Q: The target is a PRC-barrel domain-containing protein from Halobacteria: MCATFTAEDEGKDVVNDNGDQIGIVTEVDAGTAYVDPDPNVTDTFKSQLGWGDADEEAYPLDENNVKAVTDREIRLKRL

The starting nanobody, numbered sequentially along its chain, is: QVQLQESGGGLVQPGGSLRLSCAASGSISNFDEMGWYRQAPGKQREQVATITSGGSTDYADSVKGRFTISRDNAKNTVYLQMNSLKPEDTAVYYCNADNFNLPPGESESWGQGTQVTVSS

Predicted complex (target, then binder):
Amino acid sequence: MCATFTAEDEGKDVVNDNGDQIGIVTEVDAGTAYVDPDPNVTDTFKSQLGWGDADEEAYPLDENNVKAVTDREIRLKRL
Amino acid sequence: QVQLQESGGGLVQPGGSLRLSCAASGSISNFDEMGWYRQAPGKQREQVATITSGGSTDYADSVKGRFTISRDNAKNTVYLQMNSLKPEDTAVYYCNADNFNLPPGESESWGQGTQVTVSS
């Protein structure tokens, strides 16, 4: 059984391995966290996360890119 | 790739203490960061404590004041001293080591995990 996100994860910052903010969780639906990317995130980095498709207000976060969570943050693996 | 082996887990009463050890198959002085993470069933993996090669530490808010991470380069071992244990500390605890000189996806080593259960 895969780990899932819950409504308690809404509003958490999504950060890269260095701690730089890349977005914020706006909604958790059916165990999936949806992220509104920070405007400064490069197209290359979005592509590495699978966020290269059409203009969207929020993108699903692939749990395979997640290293760990805290009470305030979702920390991503090095990409 | 360095192999990591955790030990020291077990069953303990609330308020008790455990000391986890993470023995590396090679020198730990080459890793930029080592740390402890934990995962309870059905939950995302949580960062518990980390220590850098320079000795800087970082702790999850839920464990500050109760847990202490340390390293012994001569023994190639990282420790987690866990005091004042609570039932919510119950999880599988994993050791992680990260060498930033290696490419992403190849830079980390994880142990197999050791179970910690806090129950009266």

A: All structures and outcomes here are computed predictions, untested by experiment.

Q: Do D98G, N99Q, L102P and E108P make the nanobody less effective at binding?

A: Yes, far less effective, by prediction. In the starting CDR3 loop, E108 forms a salt bridge with target K67, L102's backbone hydrogen-bonds to target R78, and D98 and N99 only graze the target. The candidate has no reliable placement. Losing a charge and gaining two rigid prolines could both contribute.

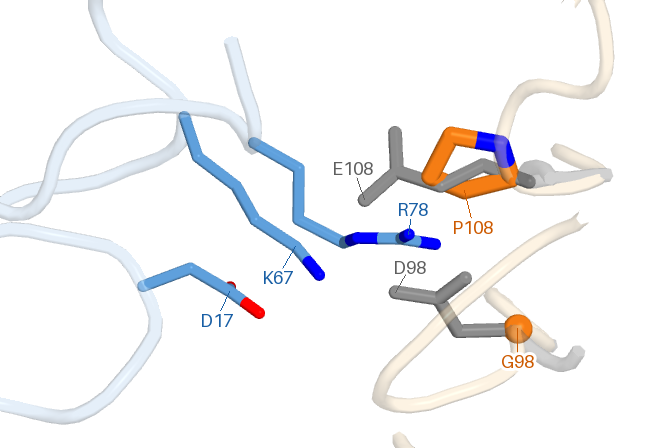
E108P and D98G are overlaid on the earlier pose near target D17, K67 and R78, with old side chains gray, new ones orange and target residues blue. Dashes in these pictures mark polar contacts in a single prediction; a bond that most other predictions lack is treated as absent in the text.

Q: What is the verdict on D58F with S107N: tighter, looser or the same?

A: Tighter, as modelled, and this becomes the reference. In CDR2, D58 has no consistent partner, whereas F58 rests against target T70. Binder position 107 trades a hydrogen bond with target R78 for packing against it. An aromatic ring plausibly suits threonine's methyl group, but neither mutation is tested alone.

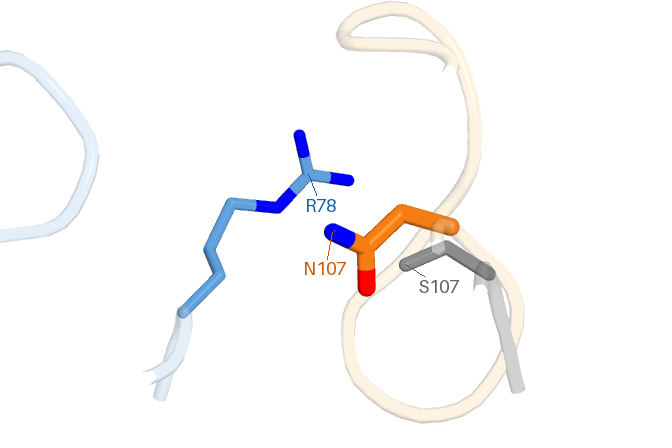
S107N is shown beside target R78.

Q: Do N96Y and L102E bring stronger binding than the reference?

A: No, predicted binding weakens greatly. Binder N96 hydrogen-bonds to target K67, and L102's backbone to target R78; after mutation, no dependable complex emerges. Tyrosine may be too bulky beside the lysine, or glutamate may unsettle the loop.

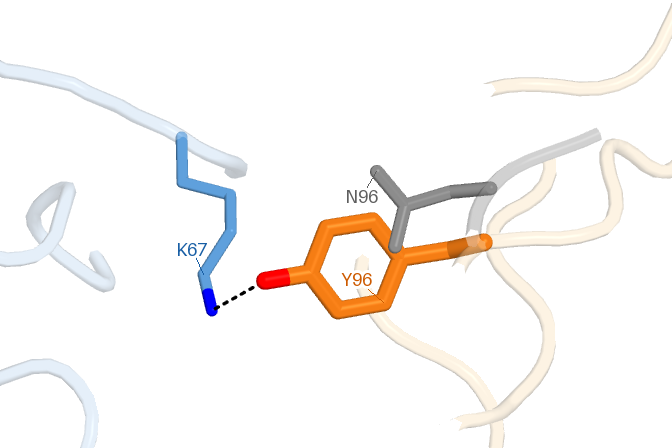
N96Y is shown beside target K67.

Q: Do D98Q, L102T, P104Y and N107S render the binder less effective?

A: Yes, much less effective in the model, with no settled pose. In the reference, D98 pairs with target K67, L102 and N107 contact target R78, and P104 lies against target R78 and L79. Neutralizing the acid while reshaping the loop could disturb both patches.

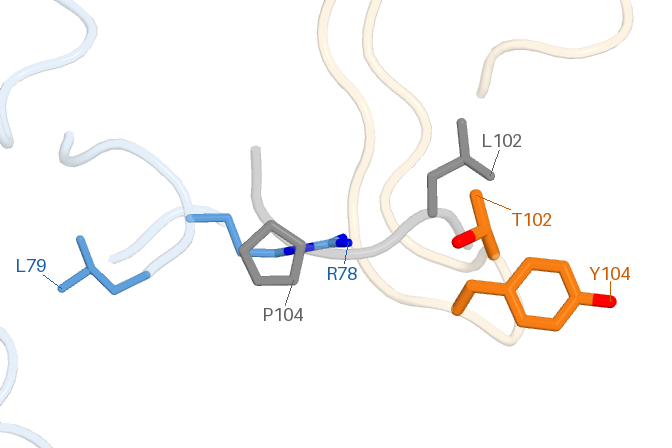
P104Y and L102T are overlaid on the earlier pose near target R78 and L79.

Q: Is binding tighter, looser or unchanged with N96R and F100Y?

A: Far looser, by prediction. The reference has hydrogen bonds from N96 to target K67 and from F100's backbone to target R78, while the candidate cannot be placed reliably. Arginine may repel the lysine, though the tyrosine's role cannot be separated out.

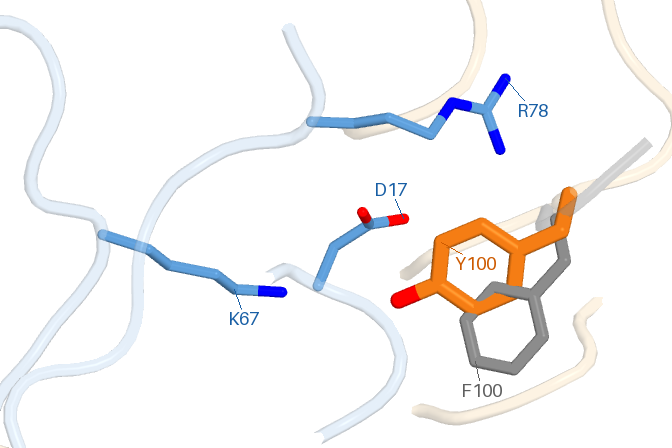
F100Y is overlaid on the earlier pose near target D17, K67 and R78.

Q: Do P103V and N107R strengthen binding?

A: No, computed binding weakens sharply. Binder P103 only brushes target R78 while N107 leans on it, and the candidate's position is uncertain. Putting arginine against arginine may be costly, as may losing proline's hold on the loop's shape.

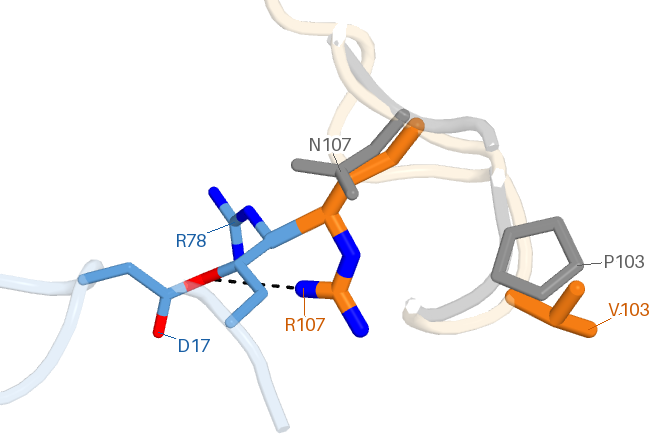
N107R and P103V are shown with target D17 and R78.

Q: Do F100R, P104A, E106L and E108D make the binder less effective?

A: No, it is predicted to be more effective, and all four carry forward. Binder R100 keeps the backbone bond to target R78 and adds a salt bridge to target D17 and a hydrogen bond to target N18. These may outweigh its closeness to that positive R78 and the loss of binder D98's bridge to target K67.

A104 still packs against target R78 and L79, D108 preserves the charge pair with target K67, and position 106 still has no steady partner. No single mutation can take the credit.

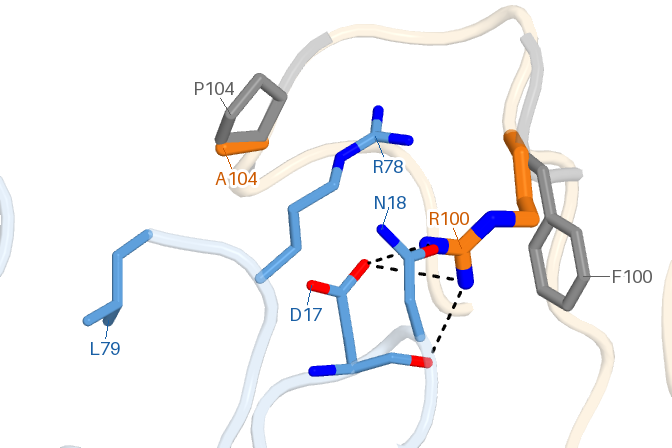
F100R and P104A are shown with target D17, N18, R78 and L79.

Q: What is the verdict on N96R with R100Q?

A: Much looser in the prediction, without a trustworthy pose. Glutamine cannot reproduce R100's salt bridge with target D17, and arginine again replaces N96, a hydrogen-bond partner of target K67. Both N96R candidates fare badly, consistent with crowding or repulsion, but each carries another mutation.

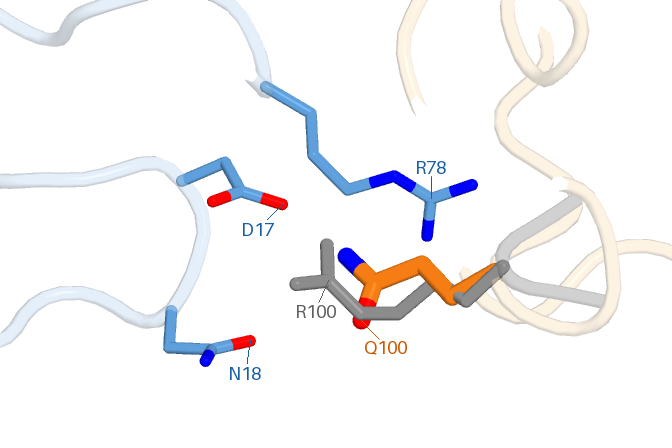
R100Q is overlaid on the earlier pose near target D17, N18 and R78.

Q: Do F58Y, N99Y, R100N and A104L bring stronger binding?

A: No, modelled binding weakens. N100 loses arginine's contacts with target D17, N18 and R78, and L104 merely skims target R78 where alanine packs against it and L79. Y58 still meets target T70, and position 99 remains without a steady partner. The losses seem to outweigh a new backbone bond between binder G42 and target T4.

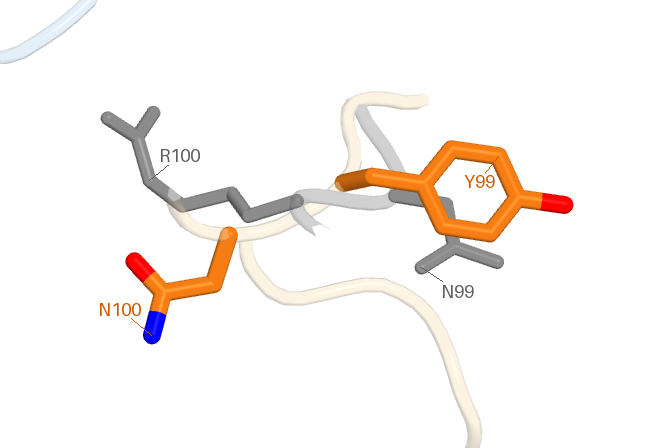
R100N and N99Y are shown with the old binder overlaid on the new pose and no target residue close enough to draw.

Q: Do L102A and D108Q leave the binder less effective?

A: Yes, less effective, as computed. A102 retains the backbone bond to target R78. Q108 still lies against target K67 but lacks the charge for a salt bridge, a plausible cost. Elsewhere, binder E33 loses its bridge to target R75, and A104 its packing with target L79. Binder Y37 gains a hydrogen bond and D98 a salt bridge to target K67, though D98 also nears the negative target D17.

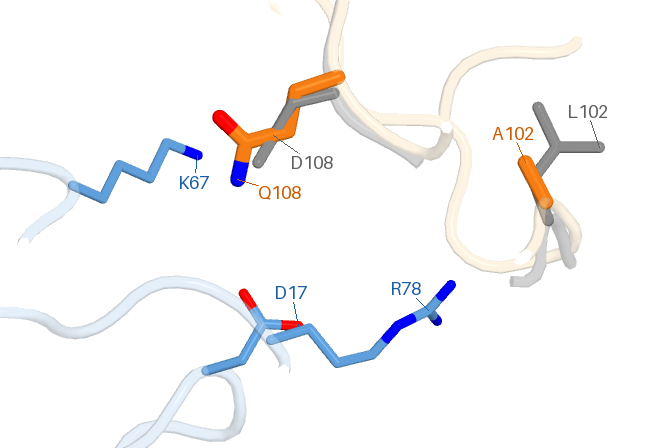
D108Q and L102A are shown with target D17, K67 and R78.

Q: Tighter, looser or the same with E33P and P103I?

A: Far looser, by prediction, and the binder sits differently. In CDR1, E33's salt bridge with target R75 gives way to proline packing against target K67 and A68. I103 loses proline's faint contact with target R78. The shift in pose makes the cause hard to assign.

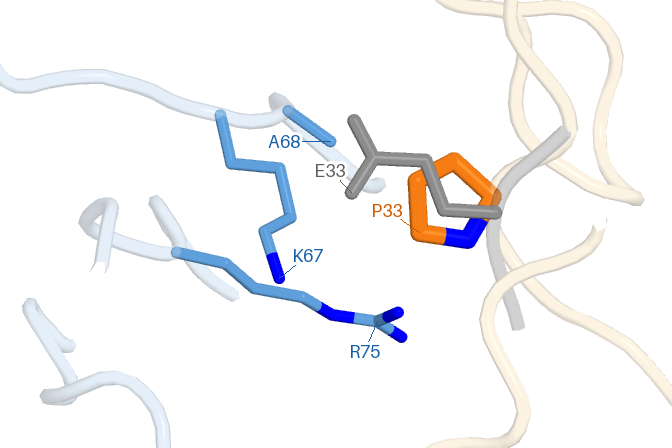
E33P is shown near target K67, A68 and R75, with the old binder overlaid on the new pose.

Q: Do S53R and D98E give stronger binding than the reference?

A: Yes, stronger binding is predicted, making this the new reference. Binder position 53 has no steady contact before or after. D98 grazes target K67, whereas E98 sits near the like-charged target D17, so the mutated residues' contacts do not explain the gain. Elsewhere, binder G42 gains two hydrogen bonds to target T4, which may help, while E33 loses its bridge to target R75 and N96 its bond to target K67.

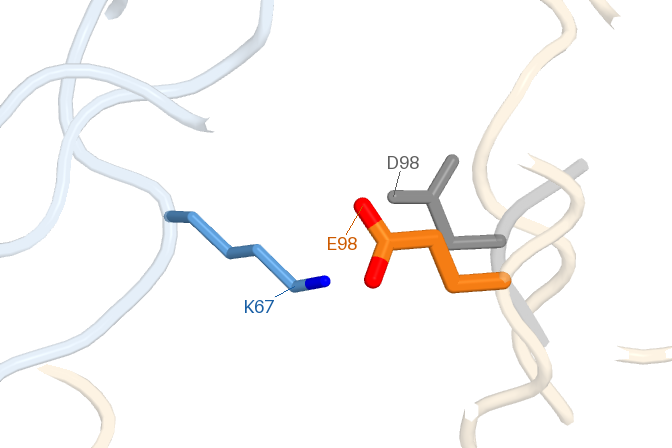
D98E is shown beside target K67.

Q: Do N96K and L102I render the binder less effective?

A: Yes, far less effective in the model, with no reliable docking. In the reference, N96 now only brushes target K67, and L102's backbone bonds to target R78. A second lysine may crowd or repel the target's, and isoleucine's branching near the backbone may strain the loop.

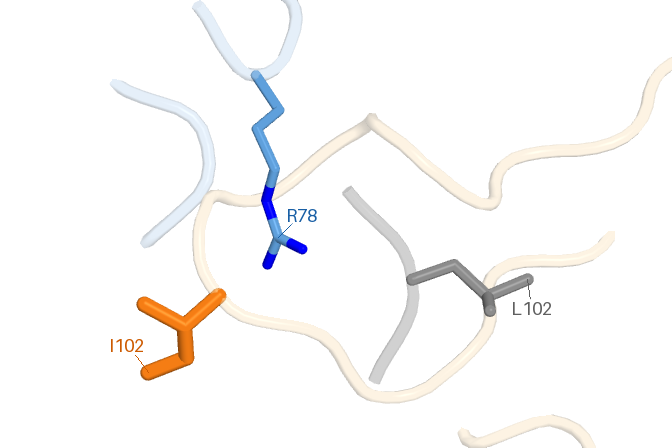
L102I is overlaid on the earlier pose near target R78.

Q: What is the verdict on E98W with P103T?

A: Much looser, as predicted, and the pose is unresolved. Removing binder E98's charge near target D17 might seem helpful, and P103 hardly meets target R78, so contacts explain little. Tryptophan's bulk or the loss of proline might alter the loop.

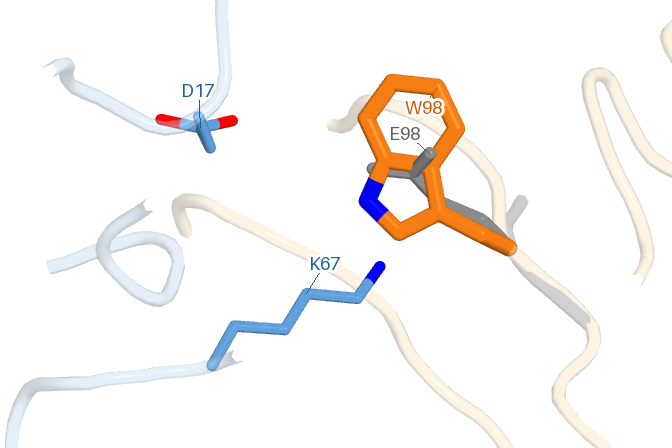
E98W is overlaid on the earlier pose near target D17 and K67.

Q: Do R100H and D108I produce stronger binding?

A: No, expected binding falls steeply, with no convincing placement. Binder R100 hydrogen-bonds to target D17's backbone, N18 and R78, while D108 pairs with target K67. Histidine is shorter and mostly neutral, and isoleucine cannot form a salt bridge, so two polar anchors probably suffer together.

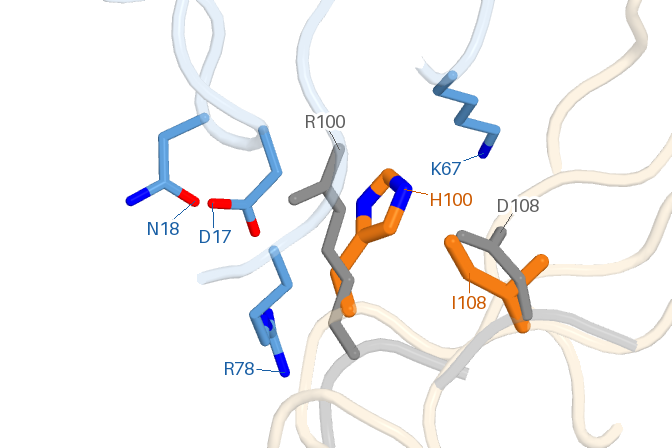
R100H and D108I are overlaid on the earlier pose near target D17, N18, K67 and R78.

Q: Do F58T and E98L make the binder less effective?

A: Yes, far less effective, by prediction, and no clear pose emerges. Threonine offers less surface than F58 for covering target T70. Leucine removes E98's like-charge encounter with target D17, but may suit those charged surroundings poorly.

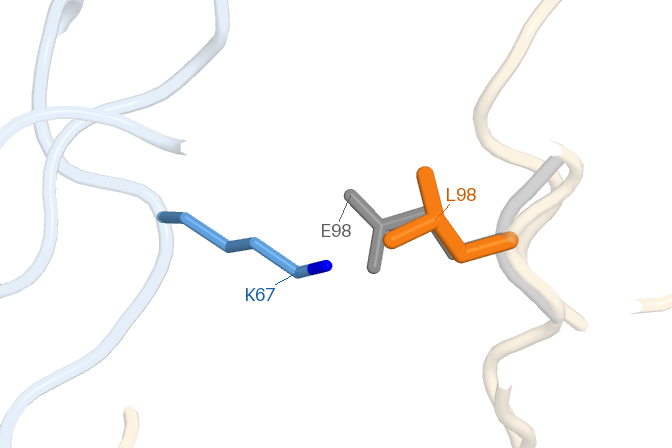
E98L is overlaid on the earlier pose near target K67.

Q: Tighter, looser or unchanged with E98H and N107S?

A: Far looser, as modelled, without a dependable pose. The mutations replace the acid near target D17 and the asparagine resting on target R78. Serine at 107 is compatible with the starting pose, which casts suspicion on histidine, though the surrounding loop has since changed.

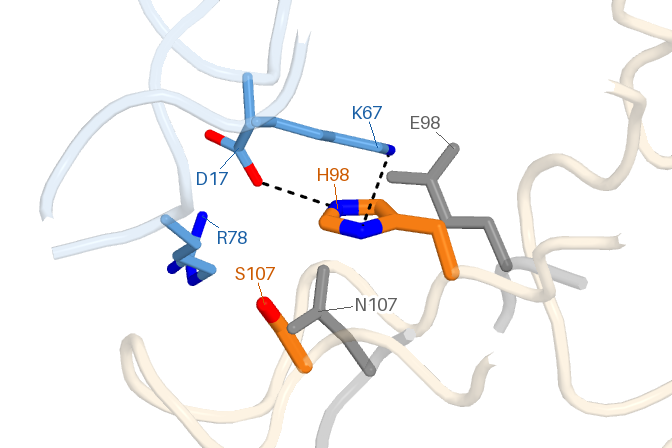
E98H and N107S are shown with target D17, K67 and R78.

Q: Which design comes out best overall?

A: The one carrying S53R, D58F, D98E, F100R, P104A, E106L, S107N and E108D. It is predicted to bind far better than the start, with a confidently modelled interface: QVQLQESGGGLVQPGGSLRLSCAASGSISNFDEMGWYRQAPGKQREQVATITRGGSTFYADSVKGRFTISRDNAKNTVYLQMNSLKPEDTAVYYCNAENRNLPAGLNDSWGQGTQVTVSS

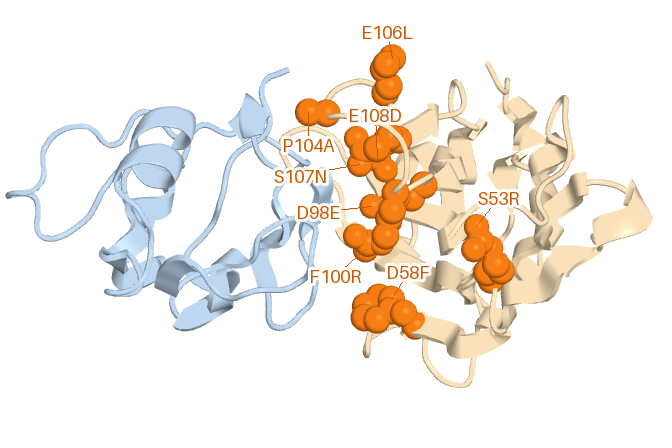
The final complex shows the target in pale blue and the binder in pale orange, with side chains changed from the start as orange spheres.

Q: What does this target want from a binder?

A: The predictions favor an interface shared between framework and loops. In the framework, Y37 and W110 lay aromatic rings against target K67, R45 and Q47 bond backbone to backbone with target V69, G42 and Q44 meet target T4, and D61 pairs with target R72.

In the loops, they favor an aromatic at 58 against target T70, arginine at 100 reaching target D17 and N18, and an acid at 108 for target K67. Around target R78, they favor the backbone bonds from binder 100 and 102, a compact residue at 104 and asparagine at 107.

They disfavor candidates that put large or positive residues at binder 96, remove the acid at 98 or 108, or replace L102 or P103. Every candidate combines mutations, so these preferences for individual positions remain inferences.